The target was a bacterial carboxypeptidase regulatory-like domain-containing protein, possibly just one domain of it.

Target sequence: MAESVCVVVHFLDGSLLKGTTRDFRPNCSSFHLIPADGTSPVEVLCRHLKAIFFVKDLAGKRQRRDIRGFLAAPGKTEQGLKISVLFKDGEFLCGHSLTYAADREGFFMFPADPGSNNIRIYVNKSAAVEIKAGPGADVLARQMLRKRTA

Starting nanobody (VHH), numbered sequentially along the chain: QVKLEESGGGSVQTGGSLRLTCAASGRTSSIKLTGWFRQAPGKEREFVSGIFRSGFVTGYADSVKGRFTISRDNAKNTVDLQMNSLKPEDTAIYYCAAATKVRGFGGVEYYDYWGQGTQVTVSS

A model of the two together, with the target as the first chain:
Amino acid sequence: MAESVCVVVHFLDGSLLKGTTRDFRPNCSSFHLIPADGTSPVEVLCRHLKAIFFVKDLAGKRQRRDIRGFLAAPGKTEQGLKISVLFKDGEFLCGHSLTYAADREGFFMFPADPGSNNIRIYVNKSAAVEIKAGPGADVLARQMLRKRTA
Amino acid sequence: QVKLEESGGGSVQTGGSLRLTCAASGRTSSIKLTGWFRQAPGKEREFVSGIFRSGFVTGYADSVKGRFTISRDNAKNTVDLQMNSLKPEDTAIYYCAAATKVRGFGGVEYYDYWGQGTQVTVSS
Repeated sequence: MAESVCVVVHFLDGSLLKGTTRDFRPNCSSFHLIPADGTSPVEVLCRHLKAIFFVKDLAGKRQRRDIRGFLAAPGKTEQGLKISVLFKDGEFLCGHSLTYAADREGFFMFPADPGSNNIRIYVNKSAAVEIKAGPGADVLARQMLRKRTA
Repeated sequence: QVKLEESGGGSVQTGGSLRLTCAASGRTSSIKLTGWFRQAPGKEREFVSGIFRSGFVTGYADSVKGRFTISRDNAKNTVDLQMNSLKPEDTAIYYCAAATKVRGFGGVEYYDYWGQGTQVTVSS
């Protein structure tokens, strides 16, 4: 039986909904979200997504800030390709992906920060202004850190 | 500021249909979510249906899903609620509500602006 998982769904229009899902698949055209607010299950079309954050806790981790960049585990090999994503809305993510490919509409990534509330993130490529892989992911991450501190 | 005006209420027999319209005026471009709520005598206001301005997502309460359909008309700045297969328990004052930020559908606290309501009465 499919296990129900906690998600925060981010849409291309800037809206978000929190809830659970049992039927998301990256190749499907749609899936169902059971909203946390007691609304009946809604159908979500994958073409409307910015990203889906699969989370440990829908309330988040209040006293913790995720580590920015690729500094969380120096010397430890992370699984998959380094990925940095700058979304059109200015949000920046970094992590690793086993499913990133040029010919896919989206991919999963795992956050670089092992203490993150995000278990994994599904990224819709059309929501990103820049996606960098490998050494370029590190370069983009450093650029974003400098811009935020300037 | 935003003003909301409901219309289309009235009386029908069980099994009948009504169409409610919520017309928005003022700073309508700031609206991101429009919803319908209802309040029966002696009860709290409850969520009925909502729609993102984008149209990406619609939400329904379990009690109306399959019978009610929410839609929007961008040219008229209206949001309609088509109510089919009406039952006596649908009798209530129906309120249009709007939010400038989407936090979810079902909480009254998510909505910043409210209409004055329109009565729907369903007789057996």

Every structure and every statement about binding here comes from computation, with no experimental measurement behind it.

## Mutant 1: F52T and F105Y

Combining F52T in CDR2 with F105Y in CDR3 was predicted to weaken binding sharply relative to the starting design, the first reference. The binder's Phe52 had rested against target Phe11, Ser15 and Leu17, while its Phe105 touched Leu17 and made a backbone hydrogen bond to Asp37. The mutant could not be placed reliably on the target. Threonine offers much less nonpolar surface and tyrosine adds a hydroxyl to accommodate, so either edit could have been responsible.

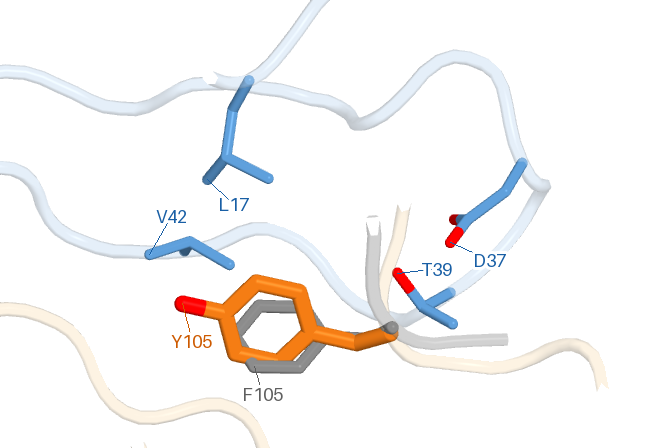
The F105Y edit near target Leu17, Asp37, Thr39 and Val42, with the old side chain in gray, the new one in orange and target residues in blue. The close-ups each come from a single predicted structure, whose polar contacts are dashed; the description keeps to bonds found in a majority of the models.

## Mutant 2: F52L and G104T

With F52L and the CDR3 edit G104T, the mutant underperformed the reference in silico by a wide margin and had no dependable binding mode. Leucine kept binder position 52 hydrophobic but lacked the flat ring that had met target Phe11, Ser15 and Leu17. Gly104 had only grazed target Leu17 and Asp37, and a branched threonine may have crowded or stiffened the loop. The two effects could not be separated.

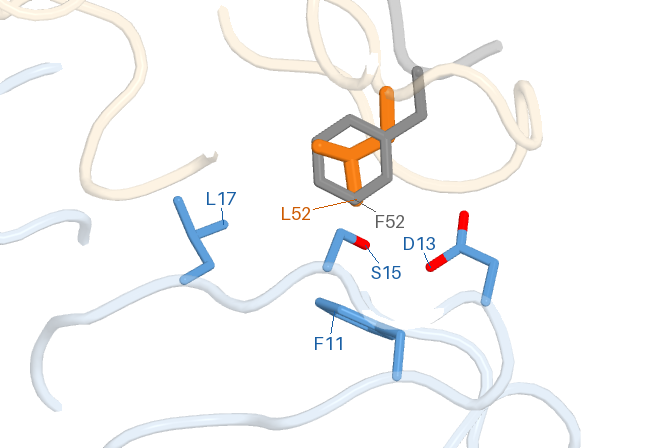
The F52L edit beside target Phe11, Asp13, Ser15 and Leu17.

## Mutant 3: F52D and F56L

The CDR2 pair F52D and F56L was predicted to impair binding severely. The binder's Phe56 had lain against target Phe11, Leu12, Asp13 and His48, sharing Phe11 with Phe52. With both rings gone, the modelled placement became uncertain. A negative charge beside target Phe11 and Leu17 was a plausible liability, though neither edit was tested alone.

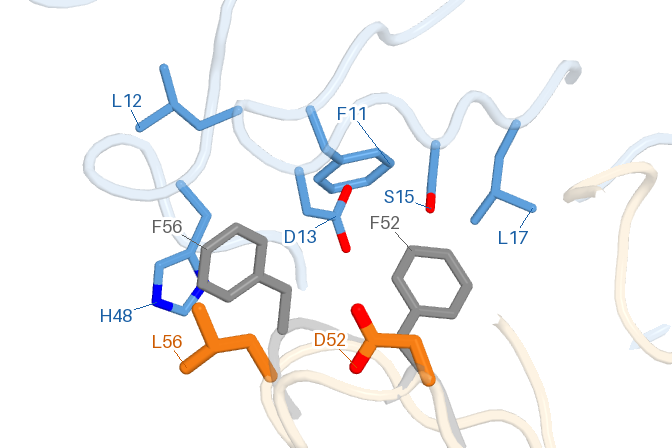
F56L and F52D laid onto the earlier design's pose, among target Phe11, Leu12, Asp13, Ser15, Leu17 and His48.

## Mutant 4: F56W

F56W on its own was predicted to strengthen binding, and this mutant became the reference. Tryptophan kept the phenylalanine's contacts with target Phe11, Leu12, Asp13 and His48 and added a hydrogen bond to His48. The binder's Ser54 stopped pressing against Asp13 but remained hydrogen-bonded to it. An indole has an NH donor that a phenyl ring lacks, so the gain may have come from the new polar contact rather than from size.

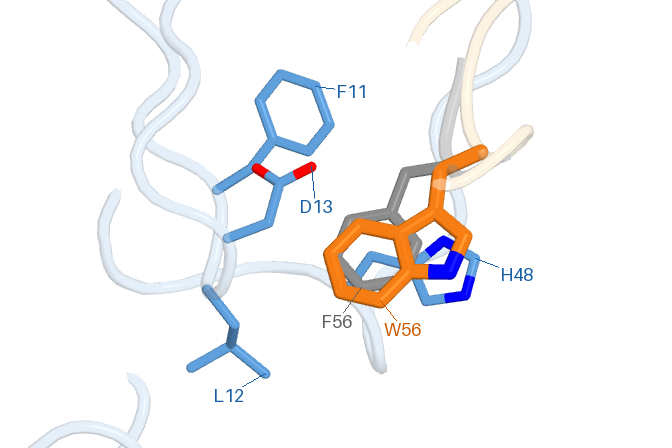
The F56W edit against target Phe11, Leu12, Asp13 and His48.

## Mutant 5: F105L

The single edit F105L underperformed heavily in silico, leaving no trustworthy model of the complex. The binder's Phe105 had combined side-chain contact with target Leu17 and a backbone hydrogen bond to Asp37. Leucine can in principle make the same backbone bond, which suggested that the ring's size or shape held this part of CDR3 in place. Hydrophobicity alone was apparently insufficient.

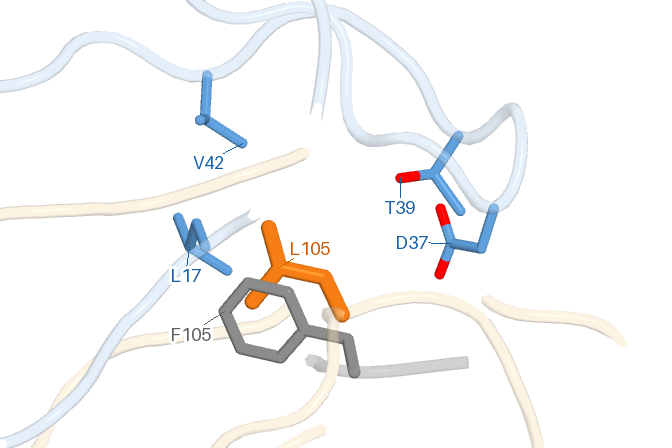
The F105L edit near target Leu17, Asp37, Thr39 and Val42.

## Mutant 6: G107P

G107P, in CDR3, left predicted binding essentially unchanged, and the F56W design remained the reference. The binder's Gly107 had made no consistent contact, whereas proline leaned against target Asp37. Meanwhile, framework Phe47 lost its contact with target Thr39. The loop evidently tolerated a rigid residue here, and the gain and loss may have offset each other.

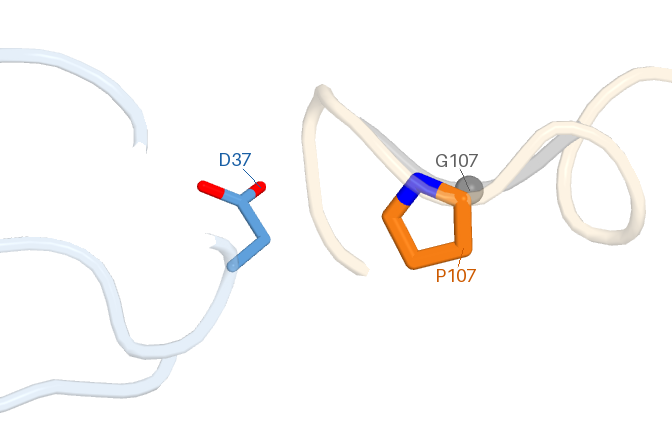
The G107P edit next to target Asp37.

## Mutant 7: G59P

Introducing G59P into CDR2 was predicted to weaken binding greatly. The binder's Gly59 had only brushed target Thr39 and Val42, but its neighbour Tyr60 made a main-chain hydrogen bond with target Ser40. The mutant did not settle into a credible position. Proline removes the backbone NH and restricts the chain's angles, which may have distorted a stretch lying close along the target.

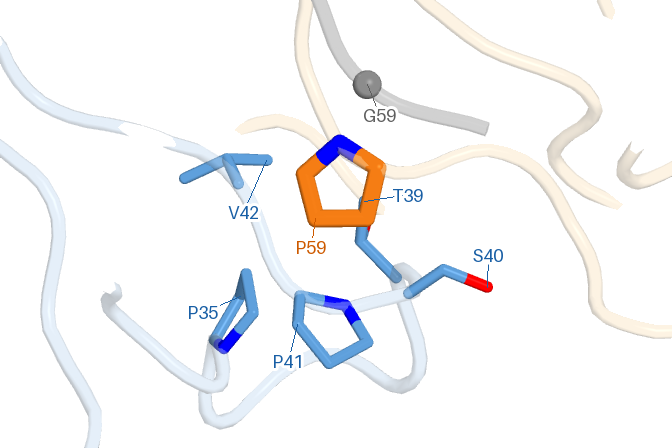
G59P laid onto the earlier design's pose, near target Pro35, Thr39, Ser40, Pro41 and Val42.

## Mutant 8: W56A and G107P

Pairing W56A with G107P was predicted to improve binding, and both edits were carried into a new reference. The binder's Ala56 still touched target Phe11 and His48, but gave up tryptophan's contacts with Leu12 and Asp13 and its hydrogen bond to His48. It gained a main-chain hydrogen bond with target Leu45, and binder Thr58 formed another with Glu43. Pro107 again met target Asp37.

The changes spread further. Binder Lys32 hydrogen-bonded to the backbone of target Asp13, and Val57 reached Leu17. Phe52 lost contact with target Ser15, and the hydrogen bonds from Ser54 to Asp13 and from Tyr60 to the Ser40 backbone disappeared.

Because G107P alone had been neutral, the gain probably came from W56A or from the combination. Tryptophan seemed to improve the original fit, while alanine seemed to allow a different one, with CDR2 close enough to pair with a target strand.

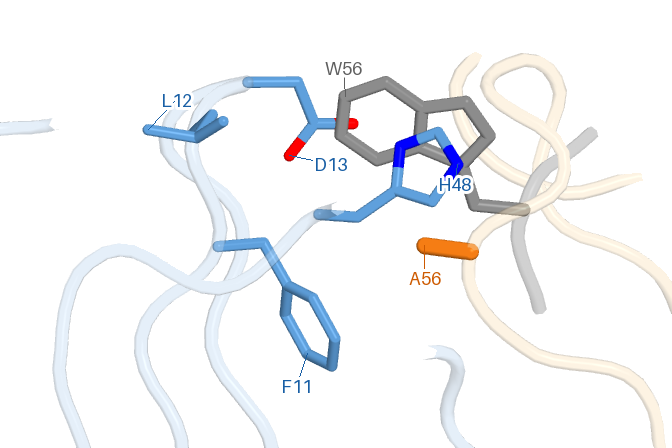
The W56A edit beside target Phe11, Leu12, Asp13 and His48.

## Mutant 9: G59P

On the Ala56 and Pro107 background, G59P fell far short of the reference in silico. Proline made firmer contact with target Val42 than glycine had, but the neighbouring binder Thr58 lost its main-chain hydrogen bond with Glu43. Binder Phe47 also came away from target Thr39, and Phe52 from Leu17. The added local contact apparently cost the surrounding segment its alignment.

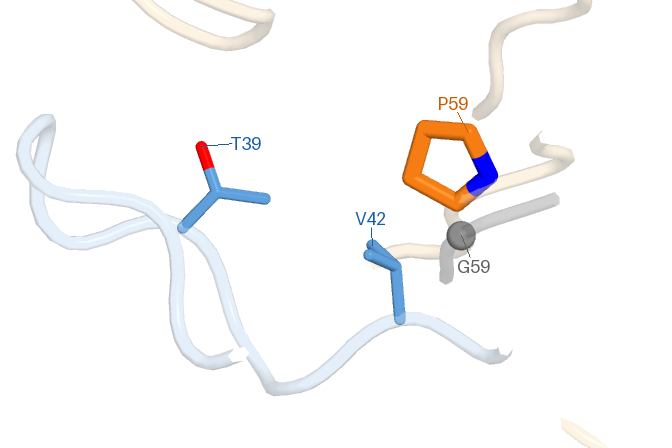
The G59P edit near target Thr39 and Val42.

## Mutant 10: G104S and Y110Q

The CDR3 edits G104S and Y110Q together outperformed the reference in silico, and both were kept in the new reference. The binder's Ser104 sat against target Asp37, which glycine had hardly reached. Neither Tyr110 nor Gln110 made a consistent contact. Binder Val102 gained a main-chain hydrogen bond with target Leu16, Arg103 settled against Leu16, and Phe52 recovered Ser15. In exchange, Val102 left target Leu17 and Phe105 left Thr39.

A small side chain at position 104 may have helped seat the loop along the target strand. An indirect contribution from Gln110 could not be excluded.

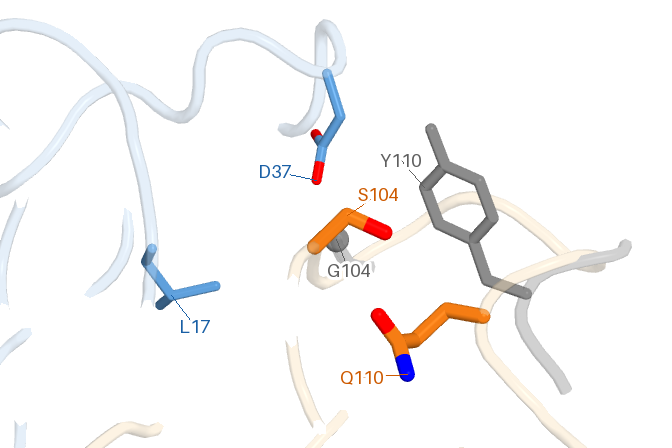
The G104S and Y110Q edits, shown with target Leu17 and Asp37.

## Mutant 11: L33A and S104G

L33A in CDR1, together with the reversion S104G, was predicted to impair binding substantially. Binder position 33 had no lasting target contact as either leucine or alanine. Gly104 lost serine's contact with target Asp37 and only skimmed Thr39. Also lost were the hydrogen bond from binder Lys32 to the Asp13 backbone and the contacts of Phe47 with Thr39 and Phe52 with Ser15. This fitted a useful role for Ser104, although Leu33 may also have supported the loops from within the nanobody.

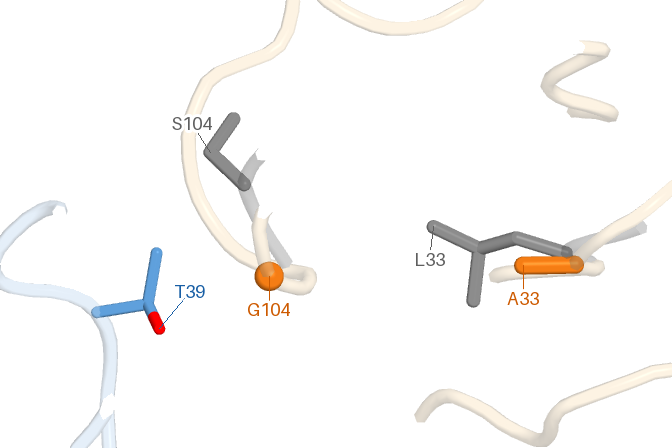
S104G and L33A, with the old binder laid onto the new pose and target Thr39 drawn.

## Mutant 12: F52K and R103P

A mutant carrying F52K and R103P underperformed badly in silico and yielded no convincing complex. Lysine replaced the binder ring that had covered target Phe11, Ser15 and Leu17 with a flexible, charged chain. Proline removed Arg103's contact with target Leu16 and constrained the backbone beside the Val102 hydrogen bond. Either change could have unseated the binder.

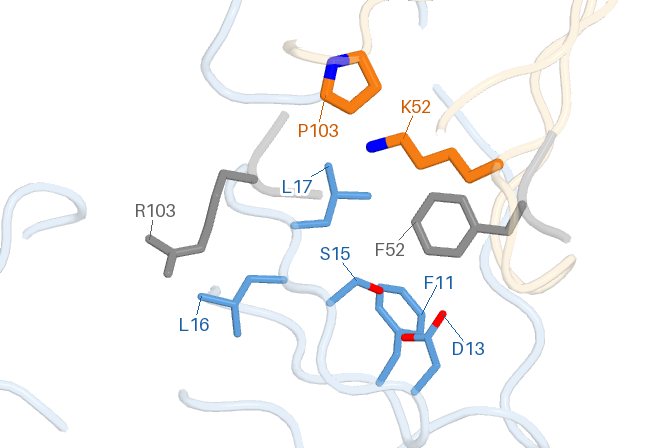
The F52K and R103P edits near target Phe11, Asp13, Ser15, Leu16 and Leu17.

## Mutant 13: T58I and F105N

T58I with F105N was predicted to weaken binding considerably, and the binder's position became unclear. Its Thr58 had paired with target Glu43 through the backbone, which isoleucine could in principle also do. In the reference, Phe105 lay against target Val42 and kept its backbone hydrogen bond to Asp37. Given the result with leucine, losing that ring to a small, polar asparagine was the likelier cause, though T58I was not cleared.

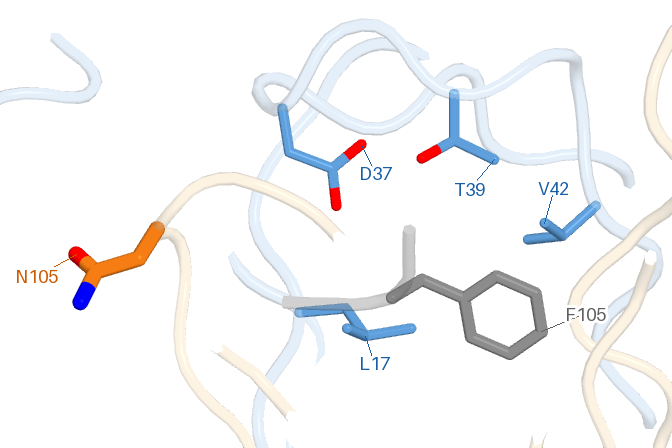
F105N laid onto the earlier design's pose, near target Leu17, Asp37, Thr39 and Val42.

## Mutant 14: K32R and G59R

Two arginine edits, K32R and G59R, were predicted to impair binding markedly, and no reliable arrangement emerged. The binder's Lys32 had hydrogen-bonded to the backbone of target Asp13, and arginine preserved the charge with a different geometry. Gly59 had lain just within reach of target Val42. As with proline, a larger residue there may have disturbed the adjacent strand pairing, but K32R could also have contributed.

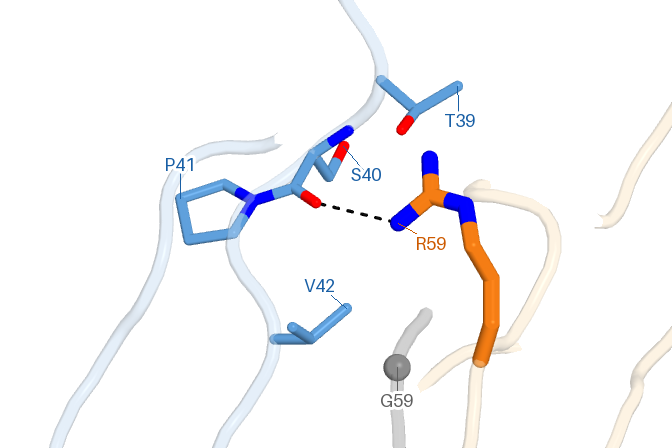
The G59R edit beside target Thr39, Ser40, Pro41 and Val42.

## Mutant 15: S104D

By itself, S104D was predicted to weaken binding drastically. The binder's Ser104 had rested against target Asp37, and the aspartate version could not be positioned with any certainty. Repulsion between neighbouring carboxylates was a natural explanation, perhaps compounded by the larger side chain.

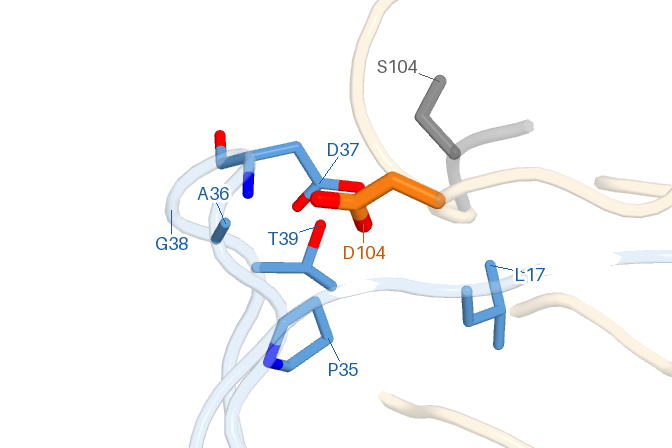
S104D laid onto the earlier design's pose, near target Leu17 and the stretch from Pro35 to Thr39, including Asp37.

## Mutant 16: K32T and R103L

The edits K32T and R103L left the mutant far behind the reference in silico, without a well-defined binding mode. Threonine was probably too short to reproduce the binder's Lys32 hydrogen bond to the target Asp13 backbone. Leucine might have been expected to suit target Leu16, which Arg103 had touched, but it has less reach and no charge. Neither edit could be singled out.

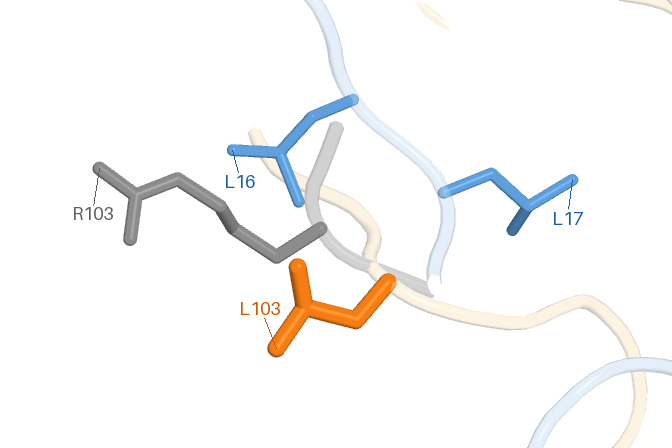
The R103L edit next to target Leu16 and Leu17.

## Mutant 17: G55A

The CDR2 edit G55A was predicted to impair binding strongly, and the model no longer placed the binder dependably. Its Gly55 had made only glancing contact with target Leu45 and His48, so lost contacts did not explain the result. Glycine may have allowed a backbone turn or a close approach needed for the neighbouring Ala56 to pair with Leu45.

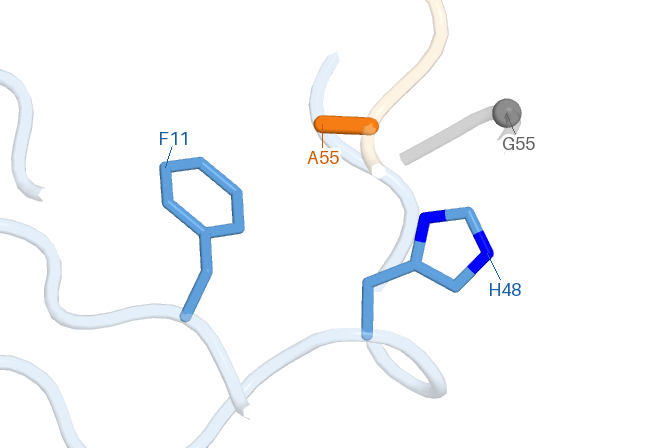
The G55A edit near target Phe11 and His48.

## Final design and design advice

The best design was mutant 10, which carried F56A, G104S, G107P and Y110Q relative to the start. It far outperformed the starting nanobody in silico, and its interface was modelled with confidence.

Final sequence: QVKLEESGGGSVQTGGSLRLTCAASGRTSSIKLTGWFRQAPGKEREFVSGIFRSGAVTGYADSVKGRFTISRDNAKNTVDLQMNSLKPEDTAIYYCAAATKVRSFGPVEQYDYWGQGTQVTVSS

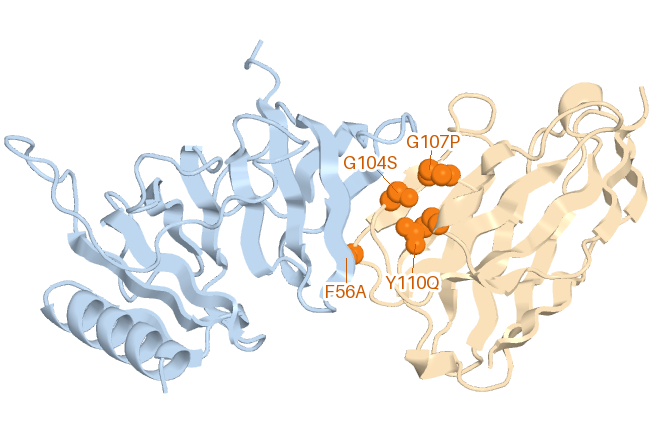
The whole final complex, with the target in pale blue, the binder in pale orange and the side chains that differ from the start as orange spheres.

The predictions favored a binder that combined hydrophobic cover of the target's strands with backbone pairing. Binder Phe52 and Val57 covered target Phe11 and Leu17, and Phe105 lay against Val42. Every mutant that replaced Phe52 or Phe105 did much worse, although only F105L isolated such an edit.

Main-chain hydrogen bonds joined binder Ala56 to target Leu45, Thr58 to Glu43 and Val102 to Leu16. The models favored glycine at positions 55 and 59, beside the CDR2 pairing. At position 56, tryptophan beat phenylalanine, and alanine did better still in the company of Pro107.

Around target Asp37, the preferred arrangement was a small, neutral Ser104, backbone hydrogen bonds from Phe105 and Gly106, and a tolerated Pro107. Further contacts came from binder Lys32 to the Asp13 backbone, Arg103 to Leu16, Phe47 to Thr39 and Asp62 to Ser40. Lys32 and Arg103 looked worth keeping, though they were only changed alongside other edits.

The predictions argued against giving up the phenylalanines at 52 and 105, adding a side chain at 55 or 59, and placing a negative charge at 104 beside target Asp37.